Side-chain changes in an antibody against an AraC/XylS-type domain

The target is an HTH araC/xylS-type domain-containing protein from the Bacteroidota/Chlorobiota group.

Target sequence: MIALTGVSASRFVRNYRLEHAHQLLQNKVGTVSEIAYRVGYSSPAYFTKCFTEDYGISPSQVKKEV

Starting antibody Fv, with heavy (HC) and light (LC) chains each numbered sequentially: VH: QVQLQQPGTELVNPGASLKMSCKTSGYTFTDYAMHWVKQTPGQGLEWIGAIIPRIGRISYSQKFKGKATLTTDTSSSTAYMQLSSLTSEDSAVYYCARNYFGSLGYWGQGTSVTVSS VL: QIVLTQSPSSLAVSVGEKVTLSCKSSQSLLDEDLGKSYLAWYQQKSGRSPKLLLHWASTRQSGVPDRFTGSGSGTDFTLTISSVKAEDLAVYYCQQGSSTPITFGGGTKLEIK

In silico complex, binder last:
């Protein structure tokens, strides 16, 4: 996986989940916790950590801005 | 490791536009947001905006809407900021900084912009 | 937008003294799901770019000496330098990452007597 794309399998899944979560947050389709579970995280805290690490803005802030 | 390279100085005329670069290395460019910050003696540090290359999200501080335009070139791992209609109030140091959990973990050395009369 | 108020605006201390810098936020920076406050501290030496010291109020960036500690949650935050060295001469800024626009405090200038 890494040699073909330069992205590890775990990083690929993380990118996919966070992109999907971002769309759901923008469309206000649930709470932060509900969206975290929906995209495959078992912990809203860990979801928020990962989202903020990559995107620099919290999931709750994304919901508020739209 | 993580490096953000910016041009050191730019001397420009009032009314012109300036596009400055932030060349990155040492990480996967599309994985993290890139922030831009203005620094002046009188107003300190001001956040201009941020761009998330992977999803194309761009956010601007209201003060800088219409003044600053953020873009990226993913093939060269480079972020850009264009400042339009330059005035003396735009004279400042401008930083790019890579996101780190909503803080600014890695900074370029800054581009010092002087808008001459 | 969230206003950060730093105090004092400047101070002068001798090498070896303990320094405490304050940053107060107009709104809570706590993320209750994460259990962390979105507050960062930066050191900026003359002619240099800012350097991240701490994020999440108290989490030290790699390579930052342990004499720098952060504390506080919500709205009131403190950066402590336990024994100041001459190399700590700088301006110190706090920054919130809780909401856009991201904002900075006005800074505290630390001088050596």
């Amino acid at each position: 996986m890494i040699a073909l794309t330069g992205v590890s399998a775990s990083r690929f899944v993380r990118n996919y989940r966070l992109e999907h979560a971002h769309q759901l947050l923008q469309n206000k389709v649930g709470t932060v916790s509900e969206i975290a579970y929906r995209v495959g995280y078992s912990s809203p805290a860990y979801f928020t950590k990962c989202f903020t690490e990559d995107y620099g803005i919290s999931p709750s802030q994304v919901k508020k801005e739209v | 490791q993580v490096q953000l390279q910016q041009p050191g100085t730019e001397l420009v005329n009032p009314g012109a536009s300036l596009k400055m670069s932030c060349k990155t290395s040492g990480y996967t460019f599309t994985d993290y947001a890139m922030h831009w910050v203005k620094q002046t003696p009188g107003q300190g540090l001001e956040w201009i905006g941020a761009i998330i290359p992977r999803i194309g999200r761009i956010s601007y501080s209201q003060k800088f809407k219409g003044k600053a335009t953020l873009t990226t070139d993913t093939s060269s791992s480079t972020a850009y900021m264009q400042l339009s209609s330059l005035t003396s109030e735009d004279s400042a140091v401008y930083y790019c900084a890579r996101n780190y959990f909503g803080s600014l973990g890695y900074w370029g050395q800054g581009t010092s912009v002087t808008v001459s009369s | 937008q969230i206003v950060l108020t730093q105090s004092p605006s400047s101070l002068a201390v001798s090498v070896g003294e303990k320094v405490t810098l304050s940053c107060k936020s107009s709104q809570s920076l706590l993320d209750e799901d994460l259990g962390k406050s979105y507050l960062a501290w930066y050191q900026q030496k003359s002619g240099r770019s800012p350097k991240l010291l701490l994020h999440w109020a108290s989490t030290r960036q790699s390579g930052v000496p342990d004499r720098f500690t952060g504390s506080g949650s919500g709205t009131d935050f403190t950066l402590t330098i336990s024994s100041v060295k001459a190399e700590d001469l700088a301006v110190y800024y706090c920054q919130q990452g809780s909401s856009t626009p991201i904002t900075f405090g006005g800074g505290t200038k630390l001088e050596i007597k």

All structures and binding effects described here are computed predictions, not laboratory measurements.

HC R57 hydrogen-bonds to target H22 and forms a salt bridge with E65, HC F101 rests against target K49 and E53, and LC S99 grazes target Q61. Would HC R57K, HC F101H and LC S99Q together help or hurt predicted binding? They hurt badly, and no reliable binding pose emerges. Lysine's shorter reach or histidine's more polar ring could matter, but this round cannot separate the changes.

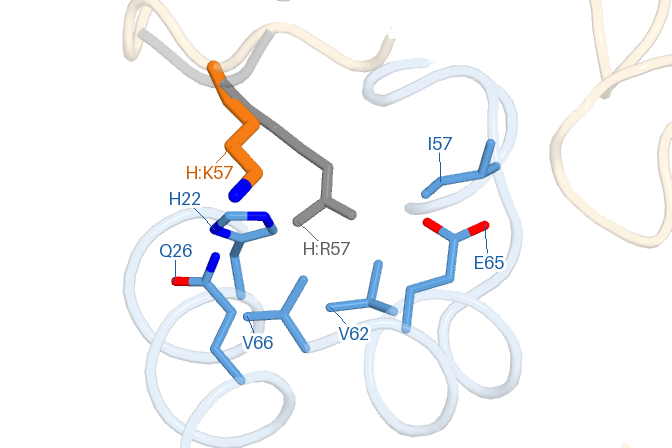
HC R57K near target H22 and E65, with the old side chain gray, the new one orange and target residues blue. The close-ups each come from a single predicted structure, whose polar contacts are dashed; the text counts only contacts that most of the models share.

HC D31 forms a salt bridge with target R11, HC N99 hydrogen-bonds to the target backbone at T52 and E53, and LC W56 lies against target K49. Do HC D31Y, HC N99T and LC W56D leave modelled binding better or worse than in the parent sequence? Far worse. The complex becomes uncertain, plausibly because a charge pair, backbone bonds and aromatic packing are disturbed at once.

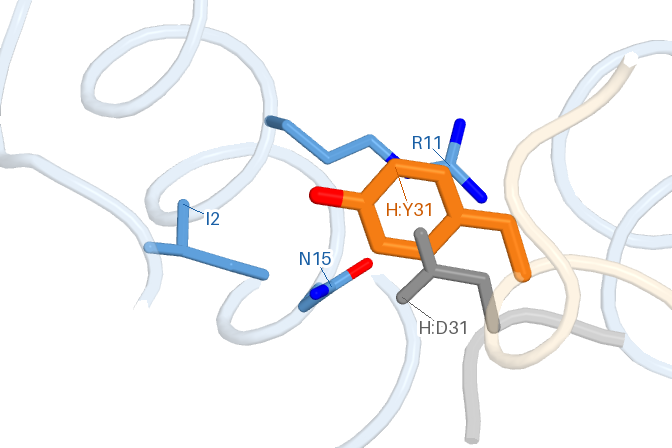
HC D31Y with target I2, R11 and N15.

Besides its backbone bonds, HC N99 touches target G56, while LC Y38 meets target T52 and S58. With HC N99L and LC Y38F, would the antibody lose grip? Yes, its predicted grip loosens sharply, leaving no dependable pose. Leucine cannot make the amide's hydrogen bonds, a likely cost, though the missing tyrosine hydroxyl may also count.

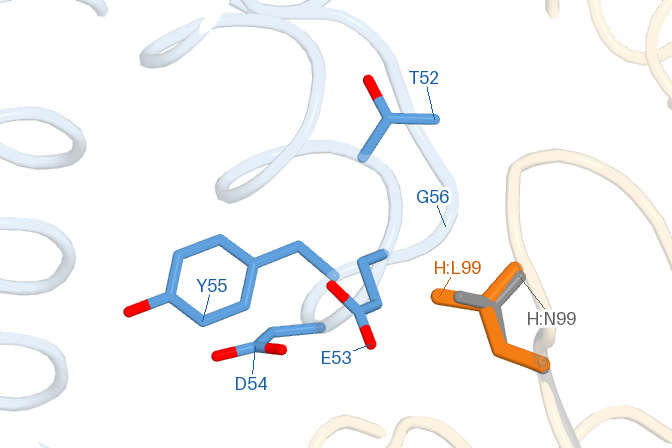
HC N99L laid onto the parent's pose, beside target T52 through G56.

LC L30 has no stable contact with the target. Is LC L30F expected to bind more tightly than the parent sequence? Yes, and it becomes the new parent. Phenylalanine makes no lasting target contact either, so the contacts do not explain the gain.

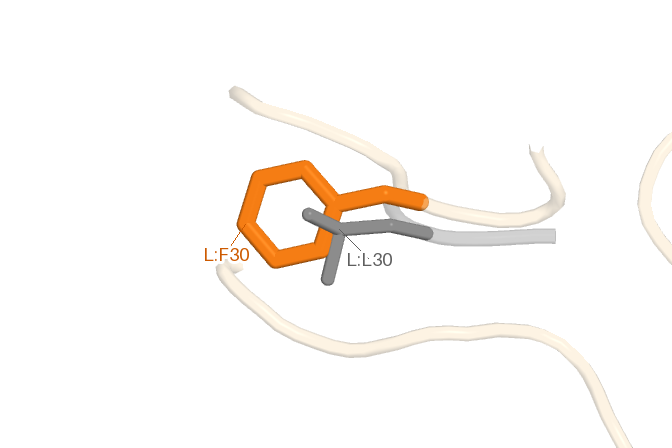
LC L30F, with no target residue near enough to draw.

HC H35 only brushes target G56. Could you say whether HC H35S is favourable for binding? It is predicted to be strongly unfavourable, and the antibody cannot be placed with confidence. So light a contact hardly explains this; histidine may instead support the surrounding binding loops.

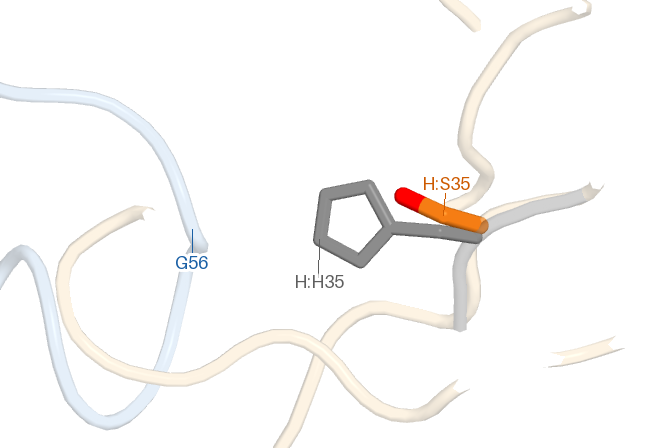
HC H35S laid onto the parent's pose, with target G56.

HC D31 holds target R11 through a salt bridge and a backbone hydrogen bond, and HC F101 covers target K49 and E53. Would HC D31H with HC F101Q help or hurt? The pair hurts predicted binding greatly. The histidine hydrogen-bonds to target R11, the glutamine to target E53 and the K49 backbone, and HC R54 to target Y55. However, the salt bridge disappears, HC A33 loses target D54 and Y55, and HC R54 loses target E19. The new hydrogen bonds apparently cannot repay those losses.

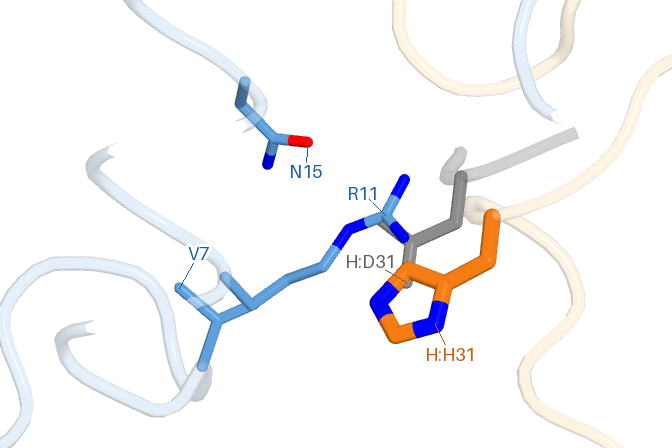
HC D31H with target V7, R11 and N15.

HC D31 and HC R57 pair with the opposite charges of target R11 and E65, and LC L34 leans on target T48 and K49. Is binding better or worse with HC D31R, HC R57G and LC L34G? Much worse in the prediction, with no settled pose. Arginine probably repels target R11, and the glycines remove contacting side chains, but each change's share is unknown.

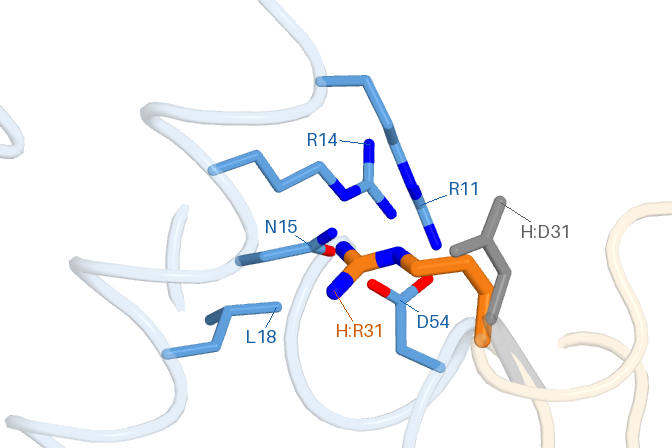
HC D31R laid onto the parent's pose, near target R11, R14 and D54.

HC G102 just reaches target T52 and G56. Would the HC G102S variant lose grip? Yes, its computed grip is far looser, and its placement is unreliable. Serine's hydroxyl may be a poor fit here, either crowding its neighbours or lacking a hydrogen-bond partner.

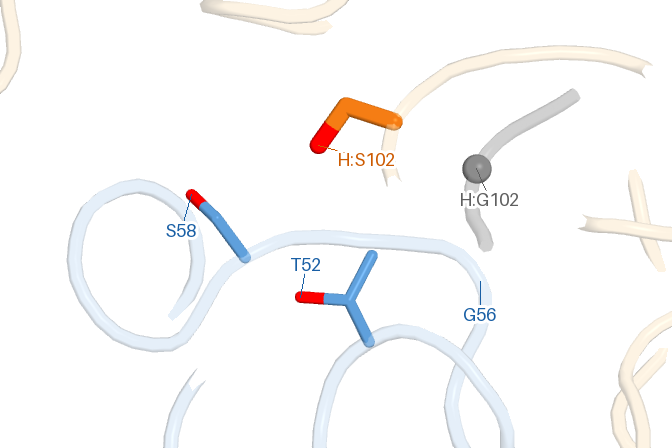
HC G102S with target T52, G56 and S58.

The HC F101 ring lies over target K49 and E53. Does HC F101G bind more tightly than the parent sequence? No, it is predicted to bind far less tightly. Glycine only skims target T52 and E53, and HC Y32 loses its contact with target E53. The ring probably matters because it covers the hydrocarbon stems of those charged side chains.

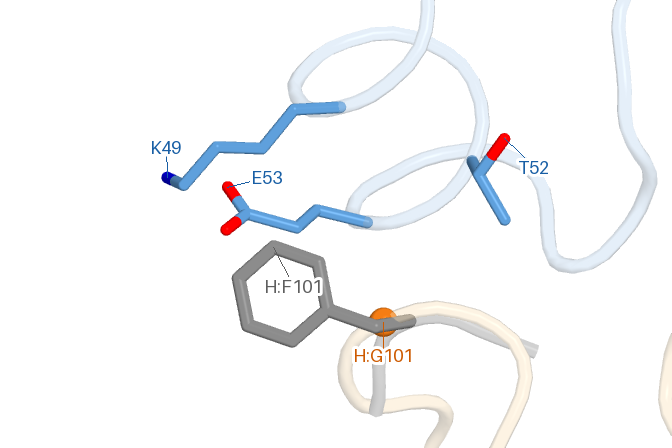
HC F101G with target K49, T52 and E53.

HC D31 pairs with target R11, and LC Y38 sits against target T52 and S58. Is HC D31E with LC Y38L a favourable combination? No, it is modelled as highly unfavourable, with no trustworthy pose. The negative charge survives, so glutamate's extra length, the lost aromatic ring or both may be responsible.

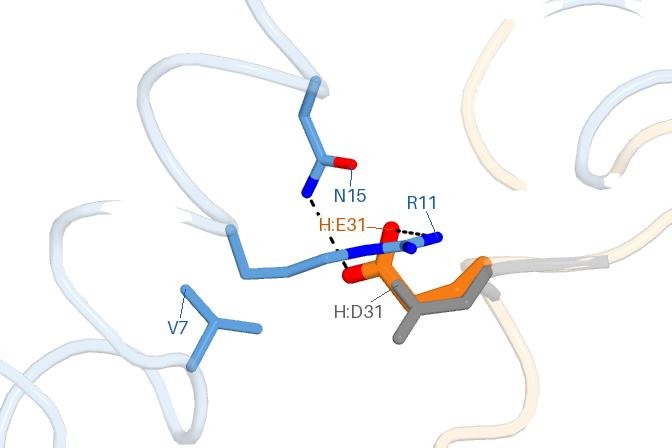
HC D31E with target V7, R11 and N15.

In the current parent sequence, HC R57 engages the target through its salt bridge with E65. Would HC R57M help or hurt? It hurts predicted binding severely. Methionine settles against target H22 but cannot pair with E65, which suggests that this position needs the charge as well as a long side chain.

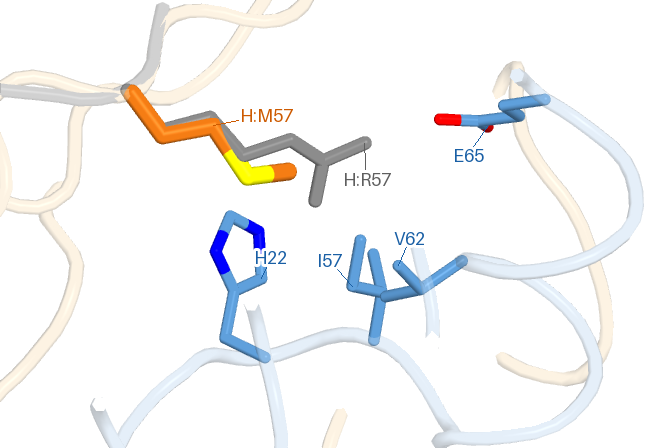
HC R57M with target H22, I57, V62 and E65.

HC I52 presses against target Y55. Does HC I52N leave binding better or worse? Far worse, as computed, and no clear pose remains. A polar amide is probably a poor substitute for branched hydrocarbon against the tyrosine ring.

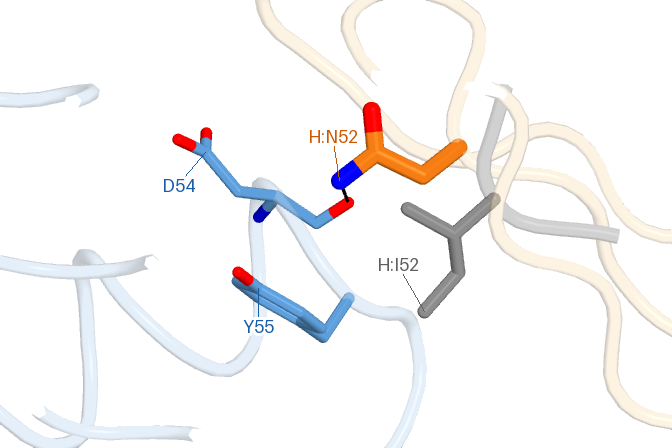
HC I52N with target D54 and Y55.

HC Y100 has no consistent target contact, and HC G102 grazes target T52 and G56. LC D33 touches target V32, hydrogen-bonds to S33 and shares a backbone hydrogen bond with A45. Would HC Y100H, HC G102A and LC D33E loosen the grip? No, the predicted grip tightens, and all three enter the parent sequence. HC H100 still makes no regular contact, HC A102 grazes the same residues, and LC E33 keeps only target V32. These contacts do not explain the gain, and no single change can claim it. Alanine is at least tolerated in this combination, hinting that serine's trouble at HC 102 is its hydroxyl.

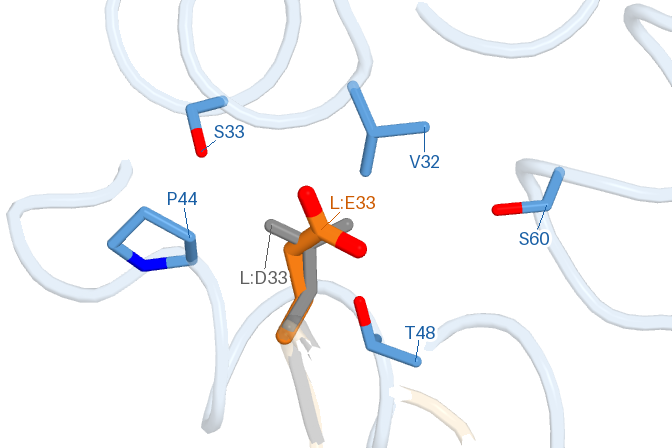
LC D33E with target V32, S33, P44 and T48.

LC E33 rests on target V32, while LC I102 has no persistent target contact. Does a variant with LC E33F and LC I102N bind more tightly than the parent sequence? Yes, according to the prediction, and both changes are carried forward. LC F33 keeps target V32, and LC N102 remains without a stable contact. HC A102 now packs against target G56, while LC T100 loses a hydrogen bond to target Q61. A nonpolar ring may suit valine better than a carboxylate does, though neither change is tested alone.

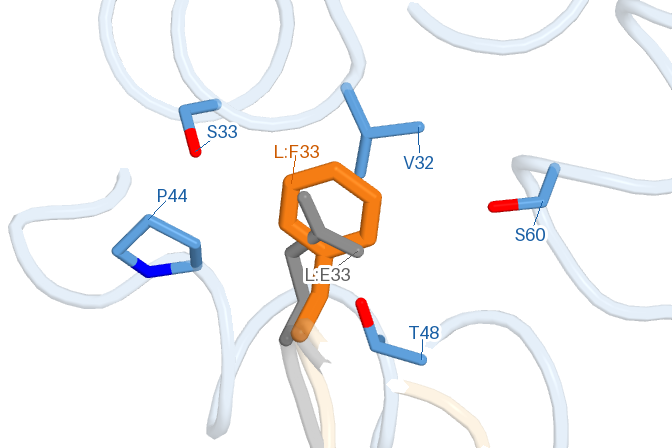
LC E33F with target V32, S33, P44 and T48.

HC R54 lies along target N15 and E19, LC L34 touches target T48 and K49, and LC T100 hydrogen-bonds to target E65. Would you call HC R54Q, LC L34Q and LC T100F favourable? Together they are very unfavourable for predicted binding. HC Q54 keeps only target N15, LC Q34 adds a hydrogen bond to the target A45 backbone, and LC F100 meets target G56 and I57 instead of E65. LC F33 and LC S99 gain packing, but HC R57 and HC N99 lose theirs on target H22 and G56. The lost contacts seem to outweigh the new ones.

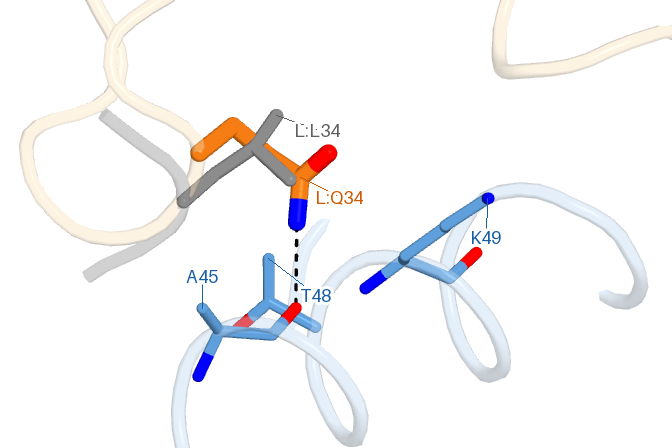
LC L34Q with target A45, T48 and K49.

HC R57 now hydrogen-bonds to target H22 as well as pairing with E65, which LC T100 also holds. Would HC R57P with LC T100L help or hurt? They hurt modelled binding greatly. Proline makes no steady contact, and leucine touches target Q61. HC S59 picks up target E65 and HC R54 gains a salt bridge with target E19, but contacts with target T52, E53 and G56 are lost elsewhere. Removing both original partners of E65 is a likely cost, and proline may also distort its loop.

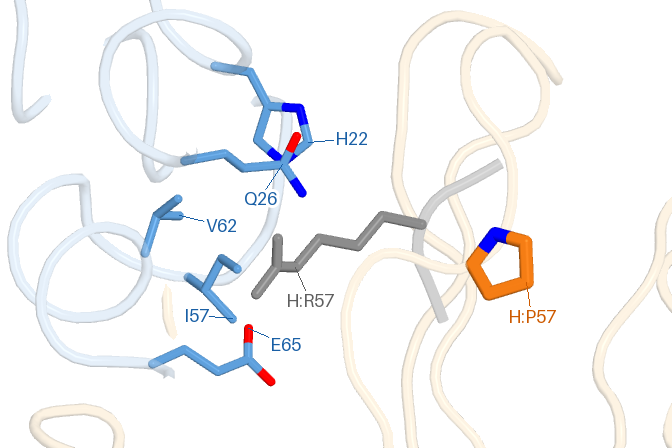
HC R57P with target H22, Q26 and E65.

HC Y32 leans on target E53. Does HC Y32K leave binding better or worse? Neither: predicted binding looks about equal, and the parent sequence stays. Lysine forms salt bridges with target E53 and D54, and HC A102 gains a backbone hydrogen bond with target T52. The new positive charge also sits near target R11 and R14, so repulsion may cancel the attraction.

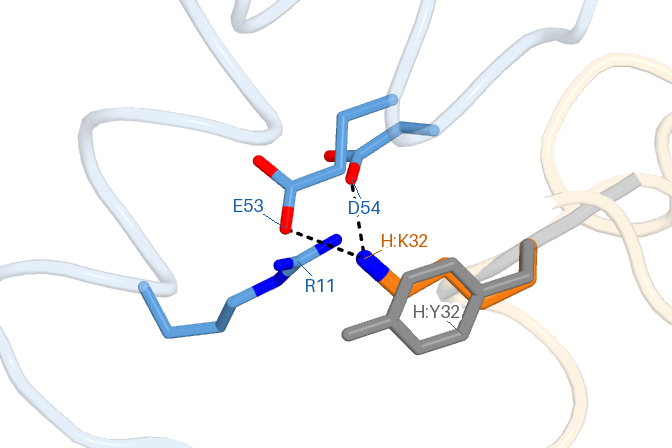
HC Y32K with target R11, E53 and D54.

The best design carries HC Y100H, HC G102A, LC L30F, LC D33F and LC I102N. Its interface is confidently modelled, and it is predicted to bind far better than the starting antibody.

Final sequence: VH: QVQLQQPGTELVNPGASLKMSCKTSGYTFTDYAMHWVKQTPGQGLEWIGAIIPRIGRISYSQKFKGKATLTTDTSSSTAYMQLSSLTSEDSAVYYCARNHFASLGYWGQGTSVTVSS VL: QIVLTQSPSSLAVSVGEKVTLSCKSSQSLFDEFLGKSYLAWYQQKSGRSPKLLLHWASTRQSGVPDRFTGSGSGTDFTLTISSVKAEDLAVYYCQQGSSTPNTFGGGTKLEIK

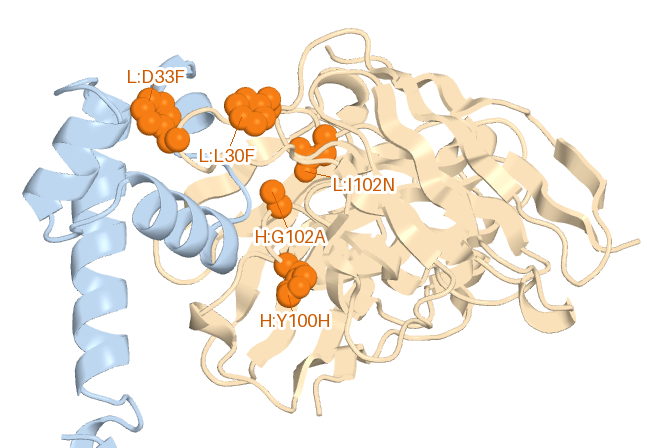
The whole final complex, with the target pale blue, the antibody pale orange and side chains that differ from the start as orange spheres.

Against this target, the predictions favour matched charges: aspartate at HC 31 for target R11, and arginine at HC 57 for target E65 and H22. They also favour keeping the hydrogen bonds from HC N99 and HC A33 to the target backbone at T52 through D54, and from LC T100 to target E65. Of these positions, only HC 57 is changed on its own.

For packing, they favour a hydrophobic side chain at HC 52 against target Y55 and phenylalanine at HC 101 over target K49 and E53. The best design also keeps HC R54 and HC I55 around target E19, and LC L34, LC Y38 and LC W56 along target T48, K49 and T52. It places phenylalanine at LC 33 against target V32. HC 102 appears to need glycine or alanine, and HC H35 and LC F30 are preferred despite little or no direct contact.

The predictions argue against removing the salt bridges, stripping away packing side chains or making them polar, and adding a charge where like charges sit beside the opposite ones. New contacts are no assurance of better predicted binding when they come at the expense of established ones.